The target is an archaeal Tfx family DNA-binding protein: MNTFLTPMQIKILELRAKGHTQAAIAGMLGTTRANISITEKRARKNVEKANATLDLFRKIGSPKVIEIKDGEDIFNVPKEVFSCATICNIKVKENTLSLIDKIKRSVPDKIQGRVVKEKIEITILKDGGVIIE

The starting binder is a nanobody: QVQLQESGGGLVQAGGSLRLSCAASGRISNINHMGWFRQAPGKEREFVAAVNVKYGRTYNADSVKGRFTISRDNAKNTVSLQMNSLKPEDTAVYYCAAIVFDEETEEVYMYWGQGTQVTVSS

This is the structural model for those sequences.
Amino acid sequence: MNTFLTPMQIKILELRAKGHTQAAIAGMLGTTRANISITEKRARKNVEKANATLDLFRKIGSPKVIEIKDGEDIFNVPKEVFSCATICNIKVKENTLSLIDKIKRSVPDKIQGRVVKEKIEITILKDGGVIIE
Amino acid sequence: QVQLQESGGGLVQAGGSLRLSCAASGRISNINHMGWFRQAPGKEREFVAAVNVKYGRTYNADSVKGRFTISRDNAKNTVSLQMNSLKPEDTAVYYCAAIVFDEETEEVYMYWGQGTQVTVSS
Repeated sequence: MNTFLTPMQIKILELRAKGHTQAAIAGMLGTTRANISITEKRARKNVEKANATLDLFRKIGSPKVIEIKDGEDIFNVPKEVFSCATICNIKVKENTLSLIDKIKRSVPDKIQGRVVKEKIEITILKDGGVIIE
Repeated sequence: QVQLQESGGGLVQAGGSLRLSCAASGRISNINHMGWFRQAPGKEREFVAAVNVKYGRTYNADSVKGRFTISRDNAKNTVSLQMNSLKPEDTAVYYCAAIVFDEETEEVYMYWGQGTQVTVSS
């Protein structure tokens, strides 16, 4: 199977899952605890990057996109997000203030004051994340 | 605080059409969305369609996209679901829903009608 993990990284992660300490693994593999620690850190970073890649792919194919048209009031956007998330049985990881702040930081060129000047797309992720474009 | 009354269900042949209607009463000024859910025997209630009351933005489940059209009568606080090209798998109890967002608590409340039966024979 082609993965981002090397065979050594896989073996270390497997031994950790069985409850072995880094020191014990170093003894088993004939190396230092420092080498095990560095290799495990790289392995976990590779896992984090793979998860981030999957999250990006989920965004590209996301099933719930809300279109906010020009002329709409951005203070009504949180109601739309929370309502749509509830229909989809998703608990959003934002509140009203953080959503307004996120709009202003993510798409400042698409708003003037409270008014949307250019279509905004809002993606609700299954994990409760929200992407504003 | 919101009461919903559905109408328009019934028996129809596959390929036929029905129009469901739902009237809202009570504290209707707080409704953000109105819509339809359905529940077939032995299955969980599933989303069908919804409309944003203020901006008219509509949402449809993938299974009904292109066949069902939700619309709102602004003057009468009613929502309608035009169901075309009906299939036996559309057979279900259809529930009107009103979605209210409480700005103080940031909680969403769902209000439900009693349901209306739609049966599509093959």

The site centers on a target helix carrying charged Lys79 and Glu80, followed by Phe82, Ser83, Cys84, Thr86 and Ile87. The nanobody's CDR2 loop also reaches a neighboring strand, while CDR3 extends to target Thr96. Residues are numbered sequentially along each chain, without an antibody scheme.

All structures and binding effects here come from a prediction model, not a laboratory measurement. Each mutant of the nanobody is compared with the parent, the best design so far.

Tyr59 to Lys, Glu106 to Tyr and Met110 to Ser: good idea or bad idea for binding?

Prediction: Bad idea; binding drops sharply. In the parent, Tyr59 hydrogen-bonds to target Glu80 and Glu106 to target Thr96, while Met110 only grazes the surface. The model cannot place the mutant reliably, perhaps because hydrogen bonds on both sides of the site are disturbed.

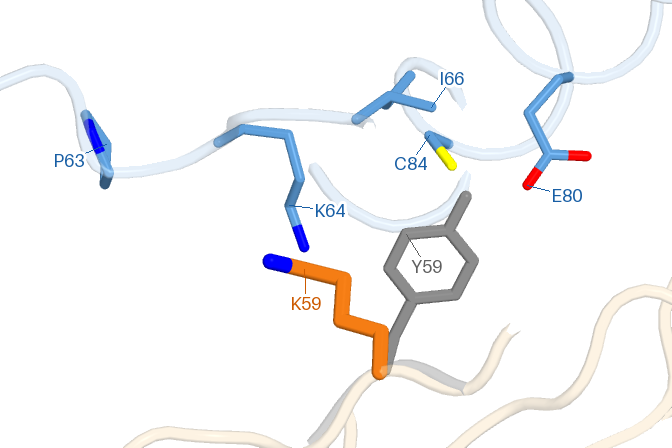
Tyr59 to Lys on the parent's pose, with the old side chain gray, the new one orange, and target residues including Ile66, Glu80 and Cys84 blue. Throughout, dashed lines are the polar contacts of just the one model drawn; the text counts only contacts that most of the models share.

Would a mutant with Tyr55 to Gln, Tyr59 to Ala and Glu103 to Ala outcompete the parent?

Prediction: No, it would plausibly lose by a wide margin. The parent's Tyr55 rests against target Glu72 and Asn76, Tyr59 covers target Glu80 and Cys84, and Glu103 forms a salt bridge with target Lys79. No dependable pose emerges, and losing both rings probably removes considerable packing.

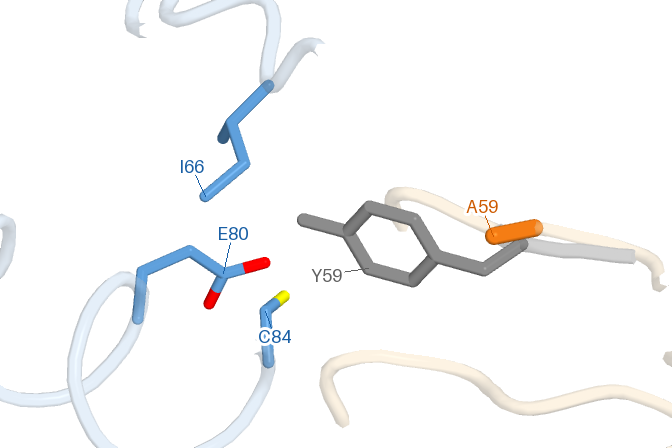
Tyr59 to Ala, overlaid on the parent's pose beside target Ile66, Glu80 and Cys84.

Are Arg57 to Lys, Phe101 to Lys and Val108 to Asn bad news for binding?

Prediction: Yes, binding suffers badly. Arg57 forms salt bridges with target Glu72 and Glu80 and bonds to the backbone of Glu67, a network lysine would struggle to span. Phe101 and Val108 both lean on target Phe82, which likely suits polar replacements poorly. The mutant's own contacts are uncertain.

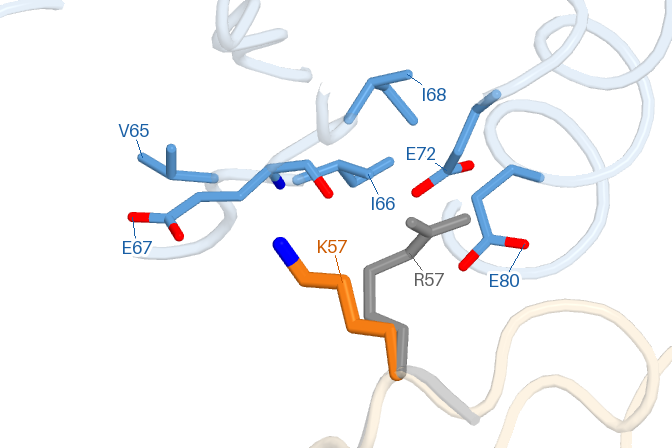
Arg57 to Lys, overlaid on the parent's pose near target Glu67, Glu72 and Glu80.

If a mutant with Ile99 to Gln and Phe101 to Ala were built, would it beat the parent?

Prediction: Probably not; it would fall far short. Ile99 lies against target Ser83 and Ile87, and Phe101 against target Lys79 and Phe82. Stripping away this hydrophobic surface may explain why no convincing complex forms in the model.

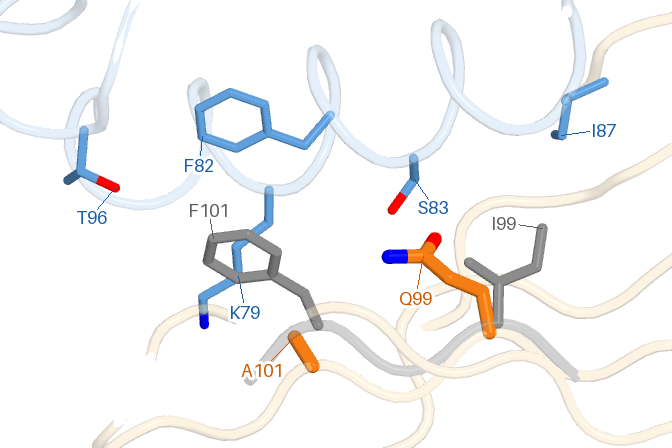
Ile99 to Gln and Phe101 to Ala on the parent's pose, with target Lys79, Phe82, Ser83 and Ile87.

His33 to Asn with Lys54 to Pro: good move or bad move?

Prediction: Bad move; affinity falls steeply. His33 hydrogen-bonds to target Glu80, whereas Lys54 just brushes target Asn76. Asparagine may be too short, or proline may distort CDR2, but the pose is too uncertain to tell.

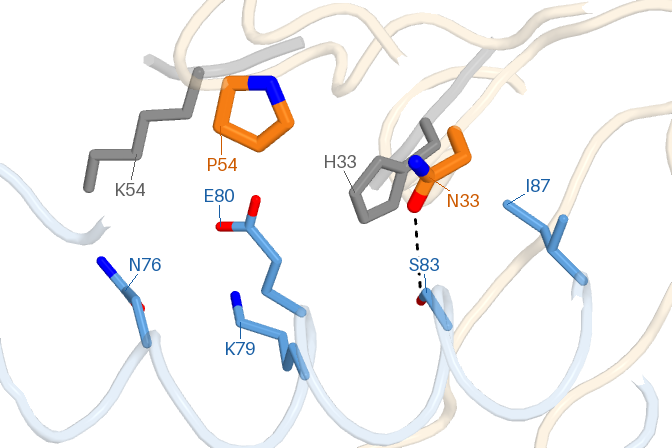
His33 to Asn and Lys54 to Pro, near target Asn76, Glu80 and Ser83.

Would Asn32 to Met plus Lys54 to Tyr outcompete the parent for the target?

Prediction: No, it would likely lose heavily. Asn32 sits against target Lys79, and Lys54 is peripheral. These modest contacts do not explain so large a drop, and the mutant gives no trustworthy structure to inspect.

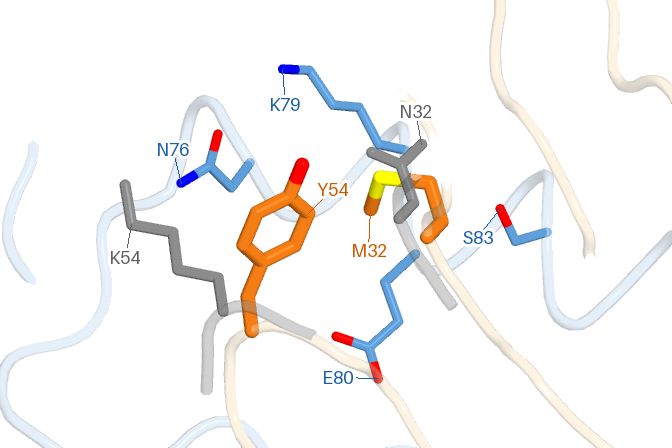
Asn32 to Met and Lys54 to Tyr, beside target Asn76, Lys79 and Ser83.

Do Lys54 to Arg, Arg57 to Gly and Ile99 to Val spell trouble for binding?

Prediction: Yes, binding suffers greatly, and the model settles on no clear pose. The edits at 54 and 99 are conservative, but glycine deletes the side chain that pairs with target Glu72 and Glu80. That is a plausible cause, though it is not tested alone.

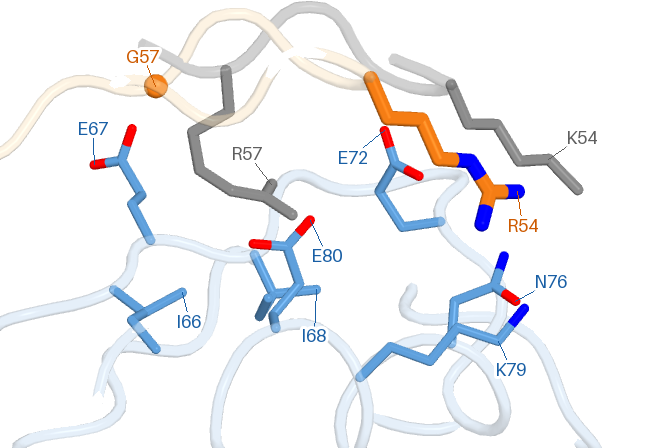
Arg57 to Gly and Lys54 to Arg, with target Glu67, Glu72, Asn76 and Glu80.

Assuming Tyr55 to Phe and Tyr59 to Val were made together, would the mutant bind better than the parent?

Prediction: Probably not; it would trail far behind. Tyr55 hydrogen-bonds to target Asn76 and the backbone of Asp73, and Tyr59 to target Glu80. Neither replacement has a hydroxyl, which may be why the mutant cannot be placed with confidence.

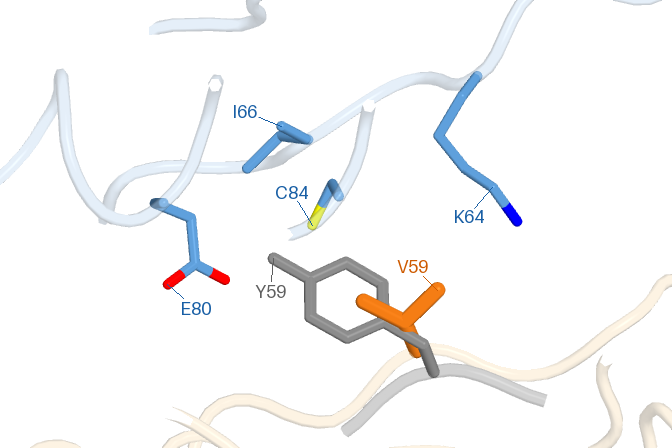
Tyr59 to Val, near target Ile66, Glu80 and Cys84.

His33 to Arg, Arg57 to Met and Phe101 to Trp: good idea or bad?

Prediction: Bad idea; binding drops a long way. His33 and Arg57 both engage target Glu80, and methionine cannot form a salt bridge. The larger residues at 33 and 101 might also crowd the target helix, although their placement is unresolved.

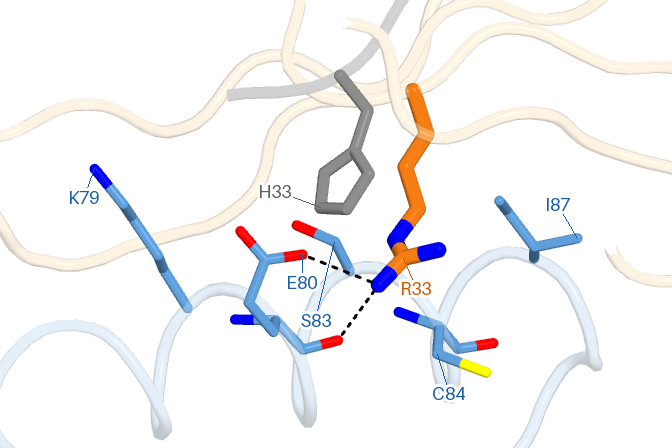
His33 to Arg, facing target Glu80, Ser83 and Cys84.

Would Ala50 to Pro with Lys54 to Leu win out over the parent?

Prediction: No, it would plausibly lose by a lot. Ala50 hardly reaches target Ile87, and Lys54 hardly reaches target Asn76, so little direct contact is at stake. With no reliable pose, one guess is that proline disrupts the backbone leading into CDR2.

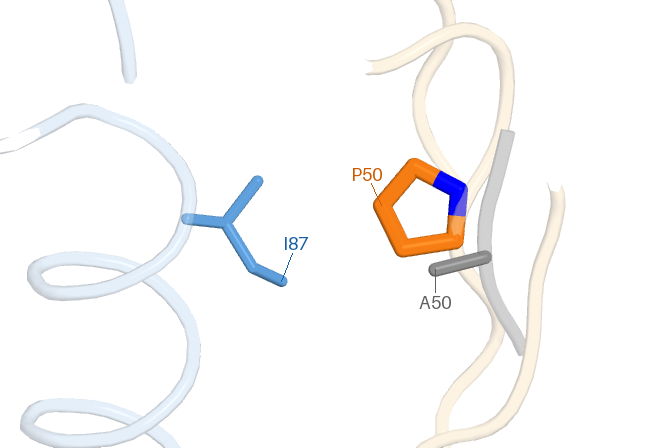
Ala50 to Pro, next to target Ile87.

Are His33 to Leu and Glu103 to Asp bad news for binding?

Prediction: No, good news: binding rises. Leu33 gives up histidine's hydrogen bond to target Glu80 and nestles against target Ser83, which also gains a hydrogen bond from binder Asn32. The shorter Asp103 loses the salt bridge to target Lys79. A better fit between CDR1 and the helix may outweigh those losses, though neither edit is isolated. This mutant becomes the parent.

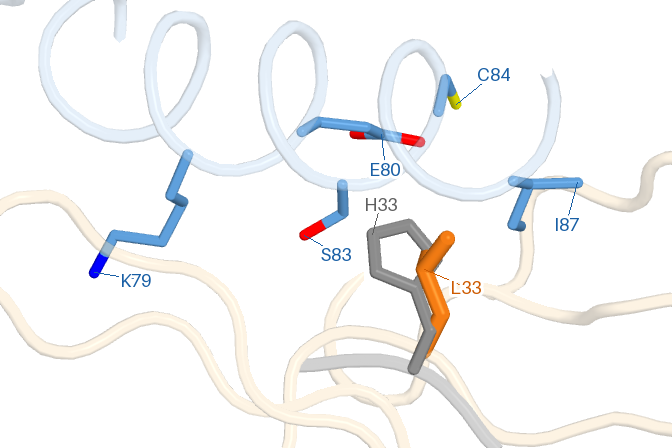
His33 to Leu, facing target Glu80, Ser83 and Cys84.

If Phe101 to Asp and Val108 to Thr were built into this parent, would the mutant beat it?

Prediction: Probably not; it would fall far short. Both original side chains press against target Phe82. A charge and a hydroxyl are likely poor company for that aromatic ring, and the model finds no firm arrangement.

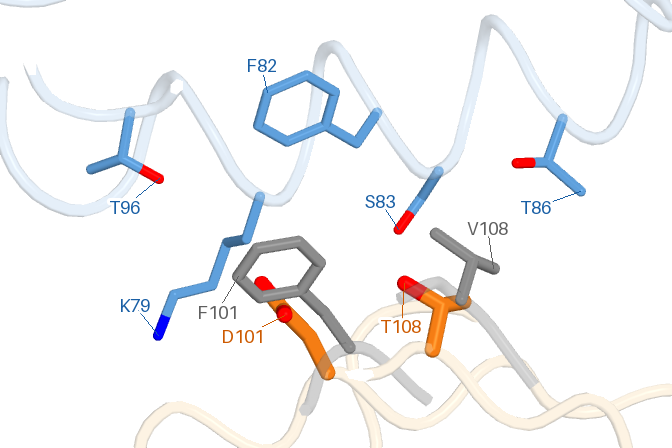
Val108 to Thr and Phe101 to Asp on the parent's pose, with target Lys79, Phe82 and Thr86.

Tyr55 to Trp, Arg57 to Lys and Val108 to Ile: good or bad for binding?

Prediction: Bad; binding drops drastically, leaving the pose in doubt. Each edit keeps its chemical class, yet Tyr55 and Arg57 bond to the target backbone, and Val108 fits against target Phe82, Ser83 and Thr86. Exact shape seems to matter at one or more of these positions.

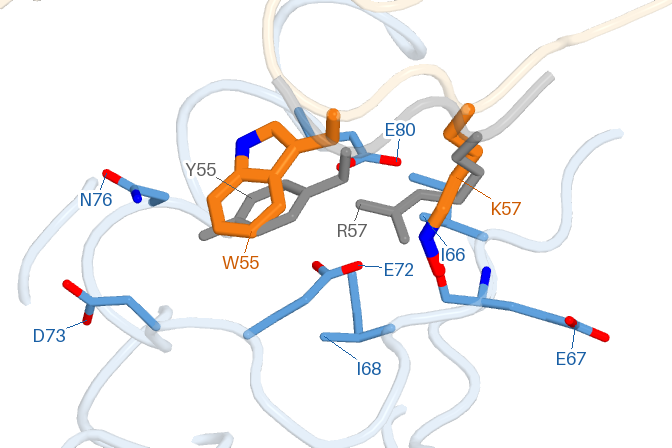
Arg57 to Lys and Tyr55 to Trp, near target Glu67, Glu72, Asp73 and Glu80.

Would Tyr59 to Phe plus Asp103 to Ser outcompete the parent?

Prediction: No, it would plausibly lose. Phe59 keeps the ring's contact with target Ile66 and Cys84 but loses the hydrogen bond to Glu80. Ser103 gives up only a faint touch on target Lys79, so the missing hydroxyl is the likelier cause.

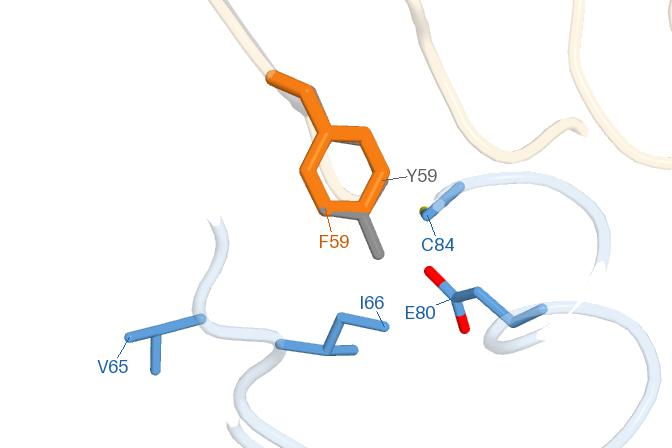
Tyr59 to Phe, beside target Ile66, Glu80 and Cys84.

Do Asn30 to Asp, Asn32 to Ser and Lys54 to Leu hurt binding?

Prediction: No, binding improves. Ser32 keeps the hydrogen bond to target Ser83 while releasing target Lys79. Position 30 still makes no lasting contact, and Leu54 skims target Asn76 as lysine did, so the contacts do not explain the gain. Leucine's acceptance here does point to proline as the problem in the earlier Ala50 mutant. All three edits carry forward.

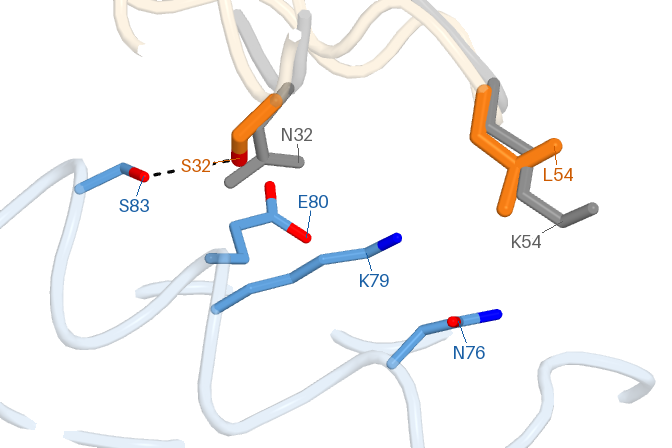
Asn32 to Ser and Lys54 to Leu, with target Asn76, Lys79 and Ser83.

The best design overall combines Asn30 to Asp, Asn32 to Ser, His33 to Leu, Lys54 to Leu and Glu103 to Asp. Its interface is confidently modelled, and it is predicted to bind far better than the starting nanobody.

Its sequence is: QVQLQESGGGLVQAGGSLRLSCAASGRISDISLMGWFRQAPGKEREFVAAVNVLYGRTYNADSVKGRFTISRDNAKNTVSLQMNSLKPEDTAVYYCAAIVFDDETEEVYMYWGQGTQVTVSS

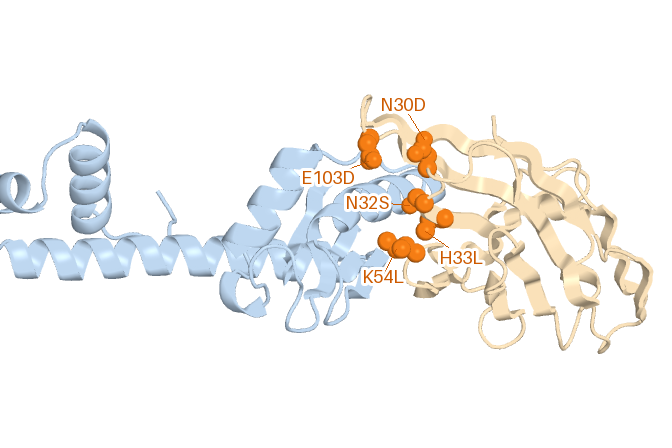
The final complex, with the target pale blue, the binder pale orange and side chains that differ from the start as orange spheres.

For this target, the predictions favor a precise polar network in CDR2. That means Arg57 between target Glu72 and Glu80, Tyr55 bonding to target Asp73 and Asn76, and Asn52 and Tyr59 bonding to target Glu80. Along the helix they favor hydrophobic cover, with Phe101 and Val108 on target Phe82, Leu33 and Ile99 on target Ser83, and framework Phe37 and Phe47 on target Ile87. Small, polar Ser32 adds a hydrogen bond to target Ser83, and Glu106 holds target Thr96.

The salt bridge to target Lys79 appears dispensable. Because the edits come in groups, the cautions are inferences: the predictions favor avoiding proline in CDR2, polar replacements at binder positions 99, 101 and 108, and even conservative swaps of Tyr55, Arg57 or Tyr59.